Side-chain edits in a nanobody against a phosphatidylinositol kinase

The target was a phosphatidylinositol kinase from Bacteroidota.

Target sequence: MRKAIVYCHDTEAGLLEESTPGRGYTFTYDKQYMMDRTHDPVSLTMPFREEPYQSGYLFPVFTNMLPEGANRKIVCRSWRLDEKDFFGLLLKIATHDTIGAITVKEVES

Starting nanobody, numbered sequentially along the chain: QLQLVESGGGLVQAGGSMRLSCAASRNFDTYNLGWHRQAPGKQRELVAKINGGYTNYADSVKGRFTISRDNTKNTVYLQMNSLKVEDTAVYYCAAWRNVLEETYWGQGTQVTVSS

Binding was never measured; all structures and outcomes described here are computed predictions.

1. With Asn98→Gly and Val99→Ala in CDR3, the binder's hold was predicted to loosen greatly relative to the starting baseline. Asn98 had hydrogen-bonded to target Glu12 and Gln32, while Val99 had nestled among target Ile5, Glu12, Gly14, Leu15 and Asp30. The variant could not be placed reliably. Smaller side chains probably left this patch underfilled, though neither edit could be blamed alone.

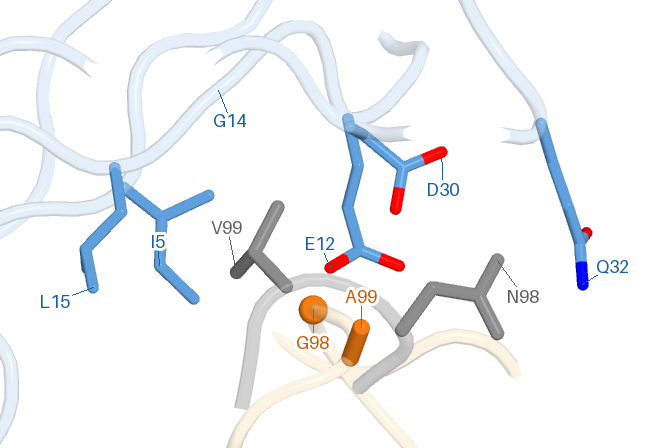
Asn98→Gly and Val99→Ala, with old side chains in gray, new ones in orange, and target Ile5, Glu12, Gly14, Leu15, Asp30 and Gln32 in blue. In every panel, a dashed line is a polar contact in that particular model; the text follows the consensus of the predictions, so the two can differ.

2. If tested, Asn56→Tyr in CDR2 was expected to come out far behind the baseline. Asn56 had made no lasting contact with the target, yet the tyrosine variant had no dependable binding position. The contacts did not explain this result.

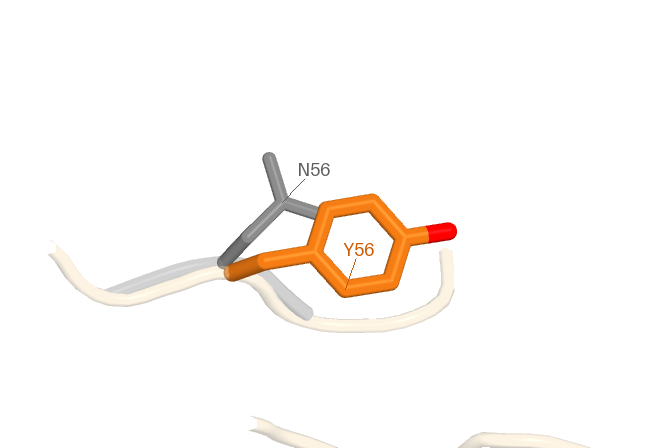
Asn56→Tyr, with no target residue near enough to be drawn.

3. The variant with Asn98→Arg and Thr103→Glu in CDR3 had a tighter predicted grip than before. Arg98 kept the backbone hydrogen bond to target Glu12, lay against Glu12, Asp30 and Gln32, and formed a salt bridge with Asp30. A long, positive side chain plausibly suited this acidic patch. Binder position 103 made no regular contact either way, but its contribution could not be excluded. Both edits entered the baseline.

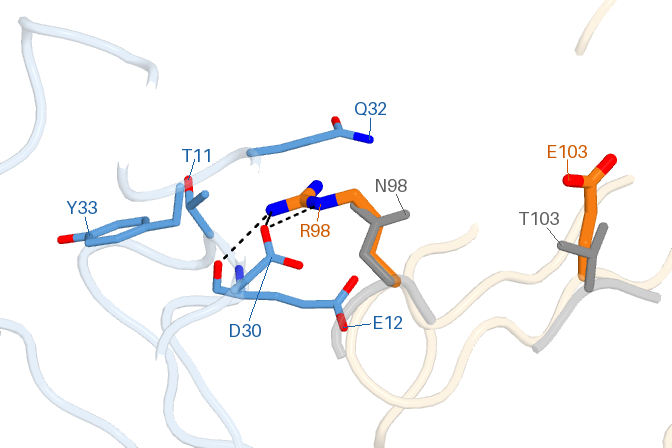
Asn98→Arg and Thr103→Glu, shown with target Glu12, Asp30 and Gln32.

4. With Asp29→Gln and Tyr31→Arg in CDR1, the hold was predicted to loosen, and the baseline stood. Arg31 formed a salt bridge with target Glu108, which the tyrosine had only grazed. However, Gln29 lost the backbone hydrogen bond to target Lys105, binder Glu102 approached the similarly charged Glu108, and Val99 left target Leu15. These costs may have outweighed the new charge pair.

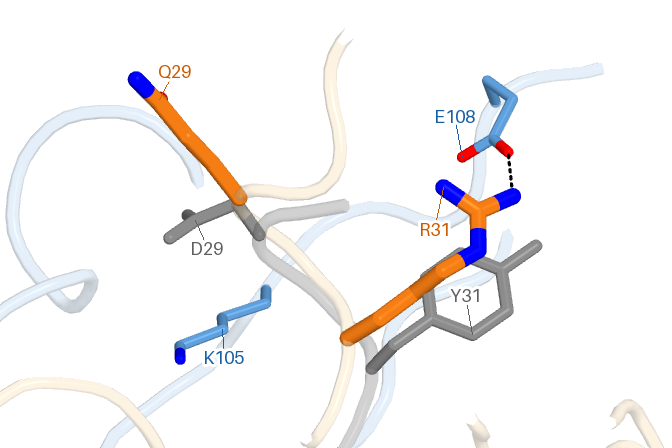
Asp29→Gln and Tyr31→Arg beside target Lys105 and Glu108.

5. Asp29→Tyr in CDR1 with Arg97→Lys in CDR3 was expected to finish far behind the baseline. Asp29 had bonded through its backbone to target Lys105, and Arg97 had rested on target Ile5 while pairing with Glu108. No trustworthy complex emerged. Keeping a positive charge at binder position 97 was not enough in this combination.

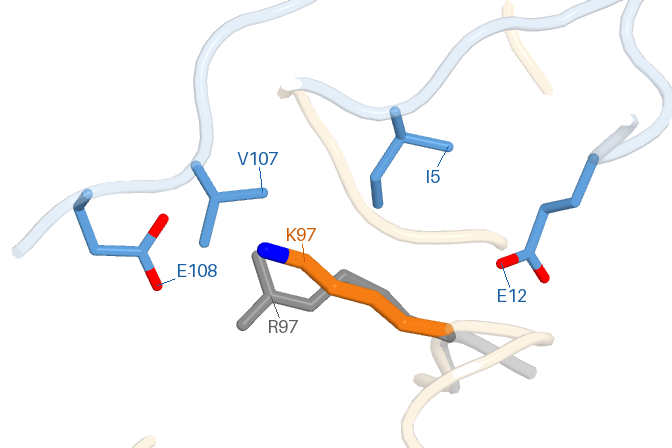
Arg97→Lys among target Ile5, Glu12, Val107 and Glu108.

6. The variant with Arg97→Phe and Val99→Ile in CDR3 had a much looser modelled grip. Phe97 lay against target Ile5 and Val107 but, being uncharged, could not keep the salt bridge to Glu108. The larger Ile99 retained its backbone bond to target Glu12 yet lost Ile5 and Leu15. Added hydrophobic bulk seemed a poor substitute for charge pairing and close fit.

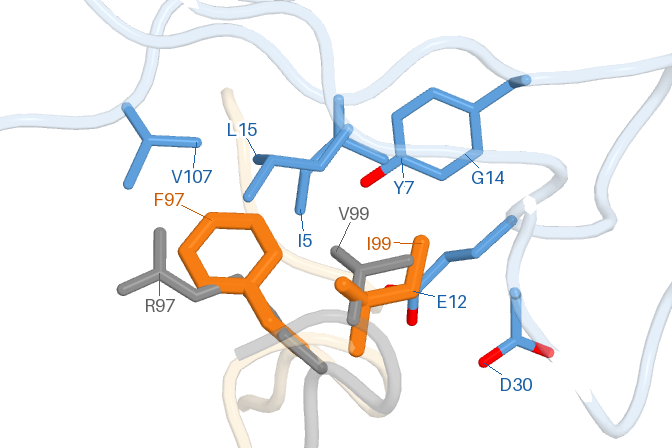
Arg97→Phe and Val99→Ile with target Ile5, Glu12, Leu15 and Val107.

7. With Gly53→Lys and Tyr54→Trp in CDR2, the hold was predicted to stay about the same, and neither edit was kept. Lys53 lost the glycine's backbone bond to target Asp10. Trp54 hydrogen-bonded to that aspartate but gave up the tyrosine's contacts with target His9 and Asp97. Binder Arg98 gained a salt bridge to target Glu12, so gains and losses may have cancelled.

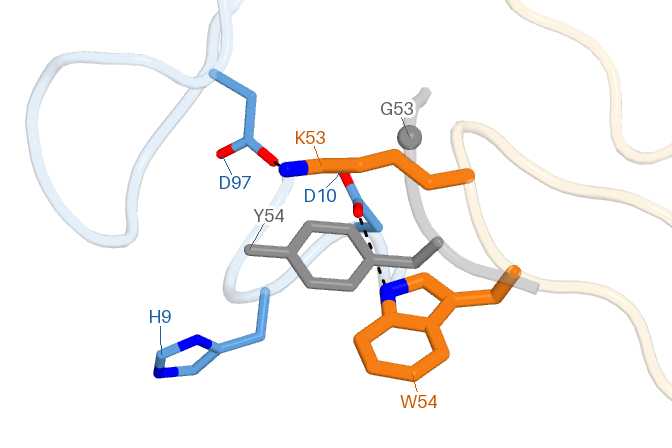
Gly53→Lys and Tyr54→Trp near target His9, Asp10 and Asp97.

8. If tested, Asn51→Tyr in CDR2 with Val99→Asn in CDR3 was expected to trail the baseline by a wide margin. Asn51 had touched target Tyr7 and bonded to the backbone of Asp10. The variant's placement was too uncertain to assign new contacts. Tyrosine may have crowded its site, or polar Asn99 may have suited target Ile5 and Leu15 less well than valine.

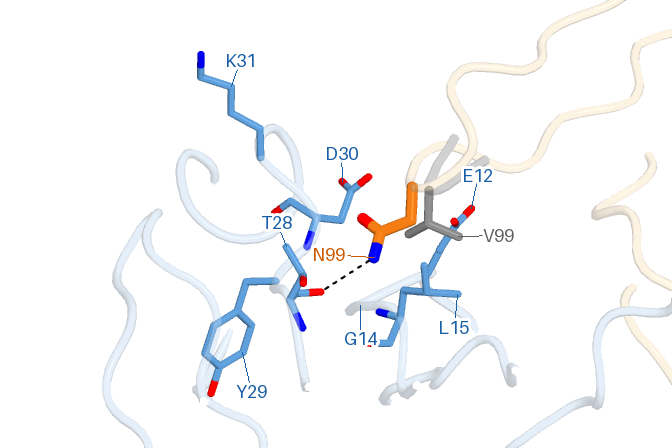
Val99→Asn with target Glu12, Gly14, Leu15 and Asp30.

9. The variant with Arg26→Tyr in CDR1 and Arg97→Gly in CDR3 had a far looser predicted grip. Both arginines had formed salt bridges with target Glu108, and no convincing arrangement of the complex remained. Removing the positive charge around that glutamate was a likely cause, although glycine could also have made CDR3 too flexible.

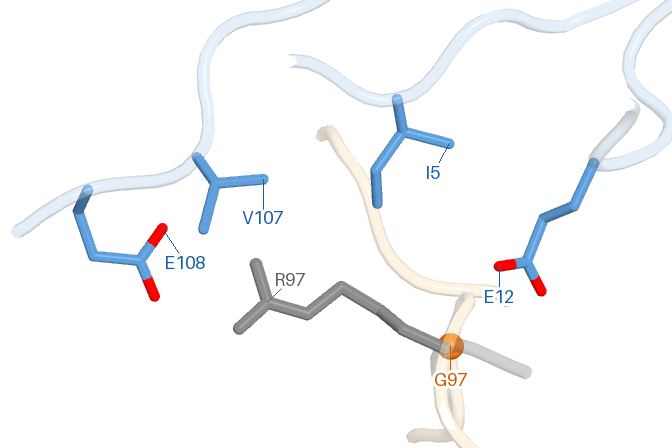
Arg97→Gly near target Ile5, Glu12, Val107 and Glu108.

10. With Tyr54→Arg in CDR2 and Arg98→Asn in CDR3 both present, the computed hold changed little, and the baseline was retained. Arg54 touched target Asp10 but no longer His9 or Asp97. Asn98 hydrogen-bonded to target Glu12 while giving up Gln32 and the salt bridge to Asp30. Why these losses were tolerated was unclear from the contacts.

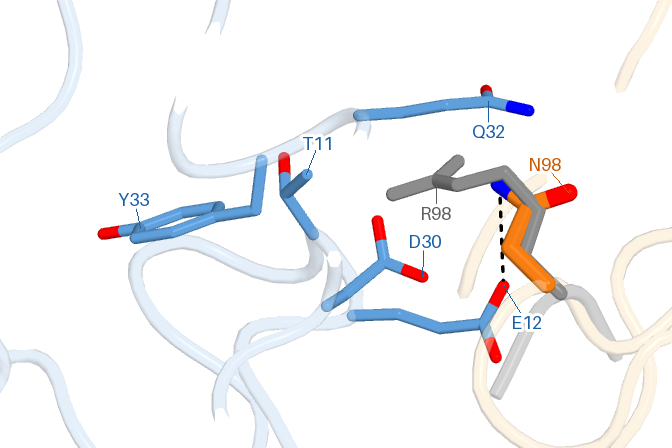
Arg98→Asn beside target Glu12, Asp30 and Gln32.

11. Asn51→Asp in CDR2 was expected to come out ahead of the baseline, and it was carried forward. Asp51 lost the asparagine's contacts with target Tyr7 and Asp10 and sat near Glu12, normally an unfavorable meeting of negative charges. The benefit may have been indirect. Binder Gly53 now bonded backbone to backbone with target Asp10, Tyr54 bonded to the backbone of target His9, and Arg98 gained a salt bridge with target Glu12, though it shed some other contacts.

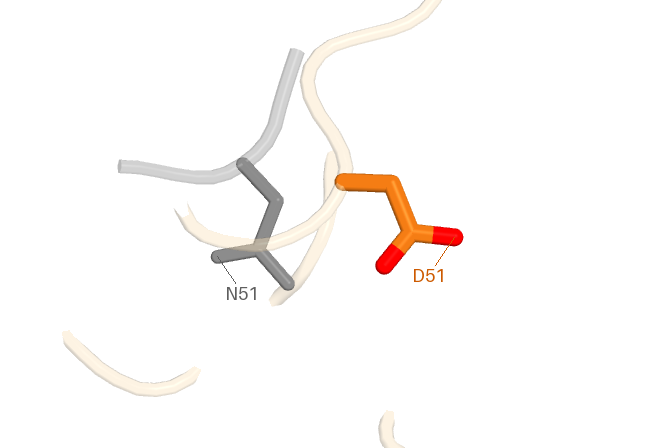
Asn51→Asp, with no target residue near enough to be drawn.

12. The variant with Asn27→Asp in CDR1 and Arg97→Lys in CDR3 had a much looser predicted grip than the new baseline. Asp27 lost a faint contact with target Glu108. Lys97 merely brushed target Ile5, Tyr7 and Glu12 and made no salt bridge, and the recently gained CDR2 hydrogen bonds disappeared. Lysine may have lacked arginine's reach, although the accompanying edit left this uncertain.

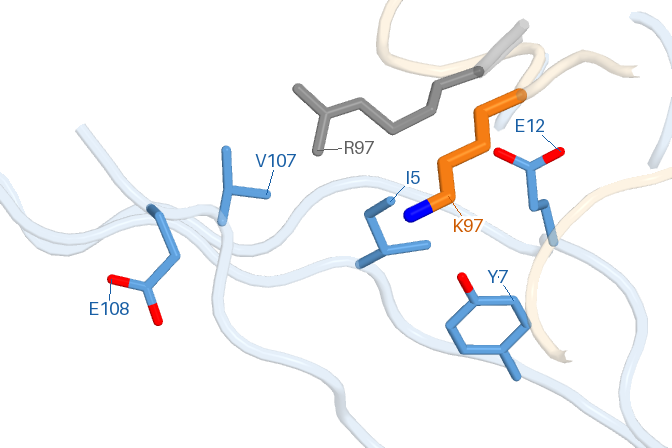
Arg97→Lys with target Ile5, Tyr7, Glu12 and Glu108.

13. With Leu100→Val in CDR3, the hold was predicted to loosen. Leucine had spanned target Leu15 and Val107, whereas valine reached only Leu15; binder Tyr54 also stopped resting against target Asp10. Since leucine and valine are both hydrophobic, the difference probably lay in length and shape.

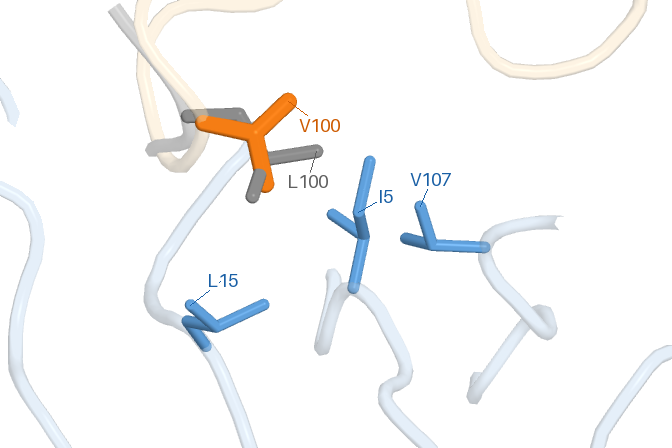
Leu100→Val among target Ile5, Leu15 and Val107.

14. If tested alone, Arg98→Asn was expected to fall far behind the baseline. Asn98 still hydrogen-bonded to target Glu12, but the salt bridges to Glu12 and Asp30 vanished, as did the one from binder Arg26 to target Glu108. The same edit had been tolerated in variant 10, where the binder carried Arg54 and Asn51. The value of a positive charge here therefore seemed to depend on the rest of the binder.

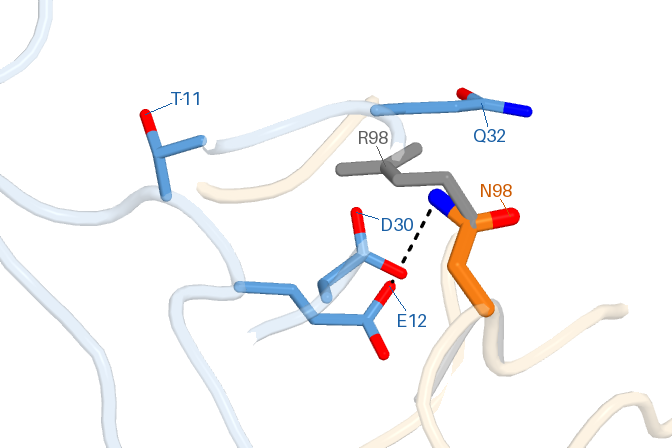
Arg98→Asn with target Thr11, Glu12, Asp30 and Gln32.

15. The variant with Gly52→Ala in CDR2 and Arg98→His in CDR3 had a far weaker modelled grip. Histidine, shorter and mostly neutral, stayed against target Glu12 but formed no salt bridges. Ala52 met target Thr11, while binder Gly53 and Tyr54 lost their bonds to the target backbone. Lost charge, a disturbed CDR2 or both could have been responsible.

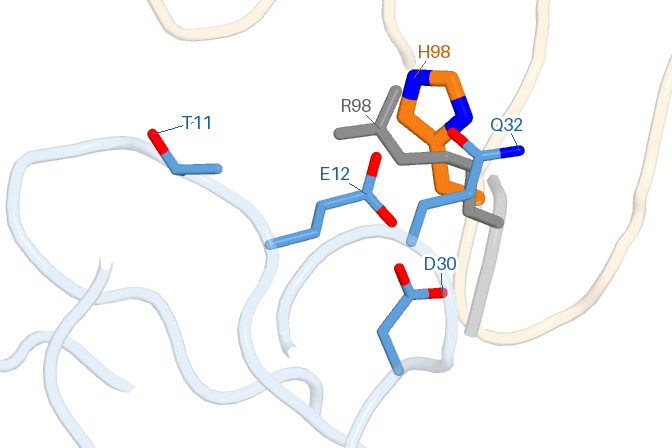
Arg98→His near target Thr11, Glu12, Asp30 and Gln32.

16. With Val99→Ala as the only edit, the hold was predicted to slacken. Alanine preserved the backbone hydrogen bond to target Glu12 but lost the valine's fit against Ile5, Gly14, Leu15 and Asp30. This separated the roles of backbone and side chain, and suggested that filling the patch mattered in its own right.

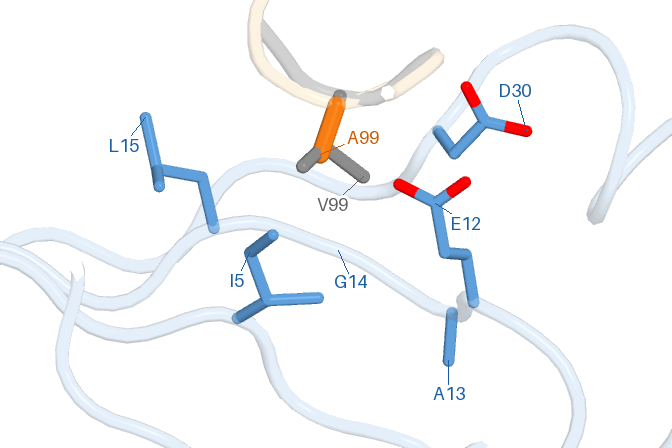
Val99→Ala among target Ile5, Glu12, Gly14, Leu15 and Asp30.

17. Arg97→Ile in CDR3 was expected to land far behind the baseline. Isoleucine maintained contact with target Ile5 but offered no charge to Glu108. Together with the phenylalanine and lysine variants that also lacked this salt bridge, the single edit suggested that arginine's combination of length and charge was important.

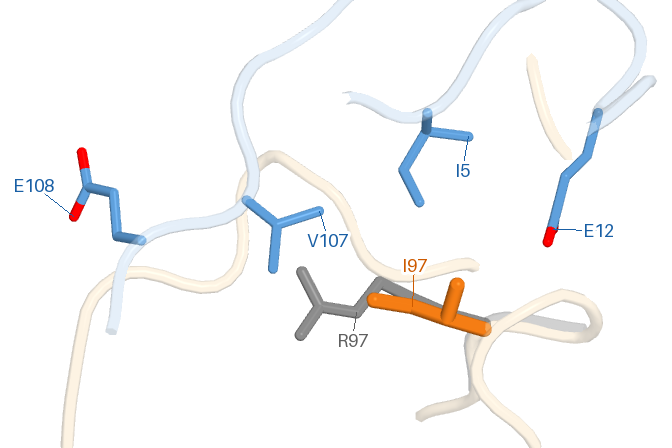
Arg97→Ile beside target Ile5, Glu12, Val107 and Glu108.

18. The variant with Gly53→His in CDR2 had a looser predicted grip than the baseline. Histidine touched and hydrogen-bonded to target Asp10, but the backbone-to-backbone bond with that residue was lost, along with the bond from binder Tyr54 to the backbone of target His9. Glycine may have allowed a loop shape that brought the backbones together.

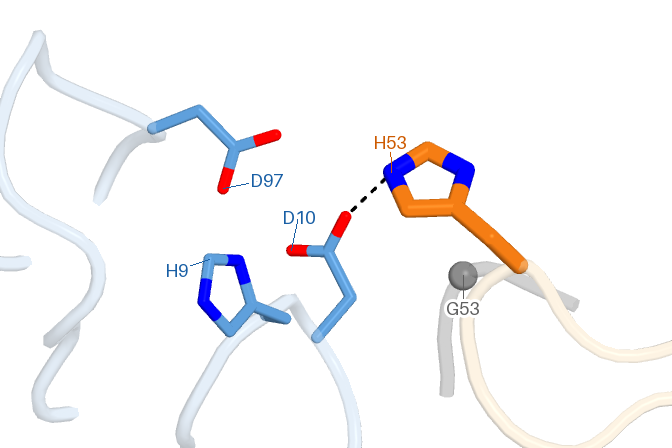
Gly53→His near target His9, Asp10 and Asp97.

The best design overall was variant 11, which carried Asn51→Asp, Asn98→Arg and Thr103→Glu. It was predicted to be far better than the start, and its interface was modelled with confidence.

Final sequence: QLQLVESGGGLVQAGGSMRLSCAASRNFDTYNLGWHRQAPGKQRELVAKIDGGYTNYADSVKGRFTISRDNTKNTVYLQMNSLKVEDTAVYYCAAWRRVLEEEYWGQGTQVTVSS

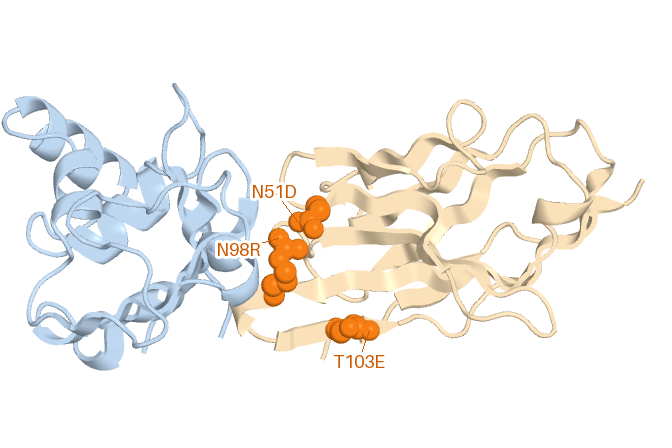
The whole final complex, with the target in pale blue, the binder in pale orange and the side chains that differ from the start as orange spheres.

The predictions favored a binder whose CDR3 met the target's acidic residues with arginines and its hydrophobic patch with well-fitted aliphatic side chains. Binder Arg97 paired with target Glu108, joined by Arg26 from CDR1, while Arg98 paired with target Glu12 and Asp30. Binder position 99 did best as valine against target Ile5, Gly14 and Leu15, and position 100 as a leucine long enough to reach target Val107. In CDR2, the preferred combination was Asp51, Gly53 and Tyr54, with the latter two bonding to the target backbone at Asp10 and His9.

The predictions argued against replacing binder Arg97, shortening positions 99 or 100, or placing tyrosine at position 56. Once Asp51 was present, they also disfavored removing Arg98 or putting histidine at position 53, although paired edits involving those positions had been tolerated earlier.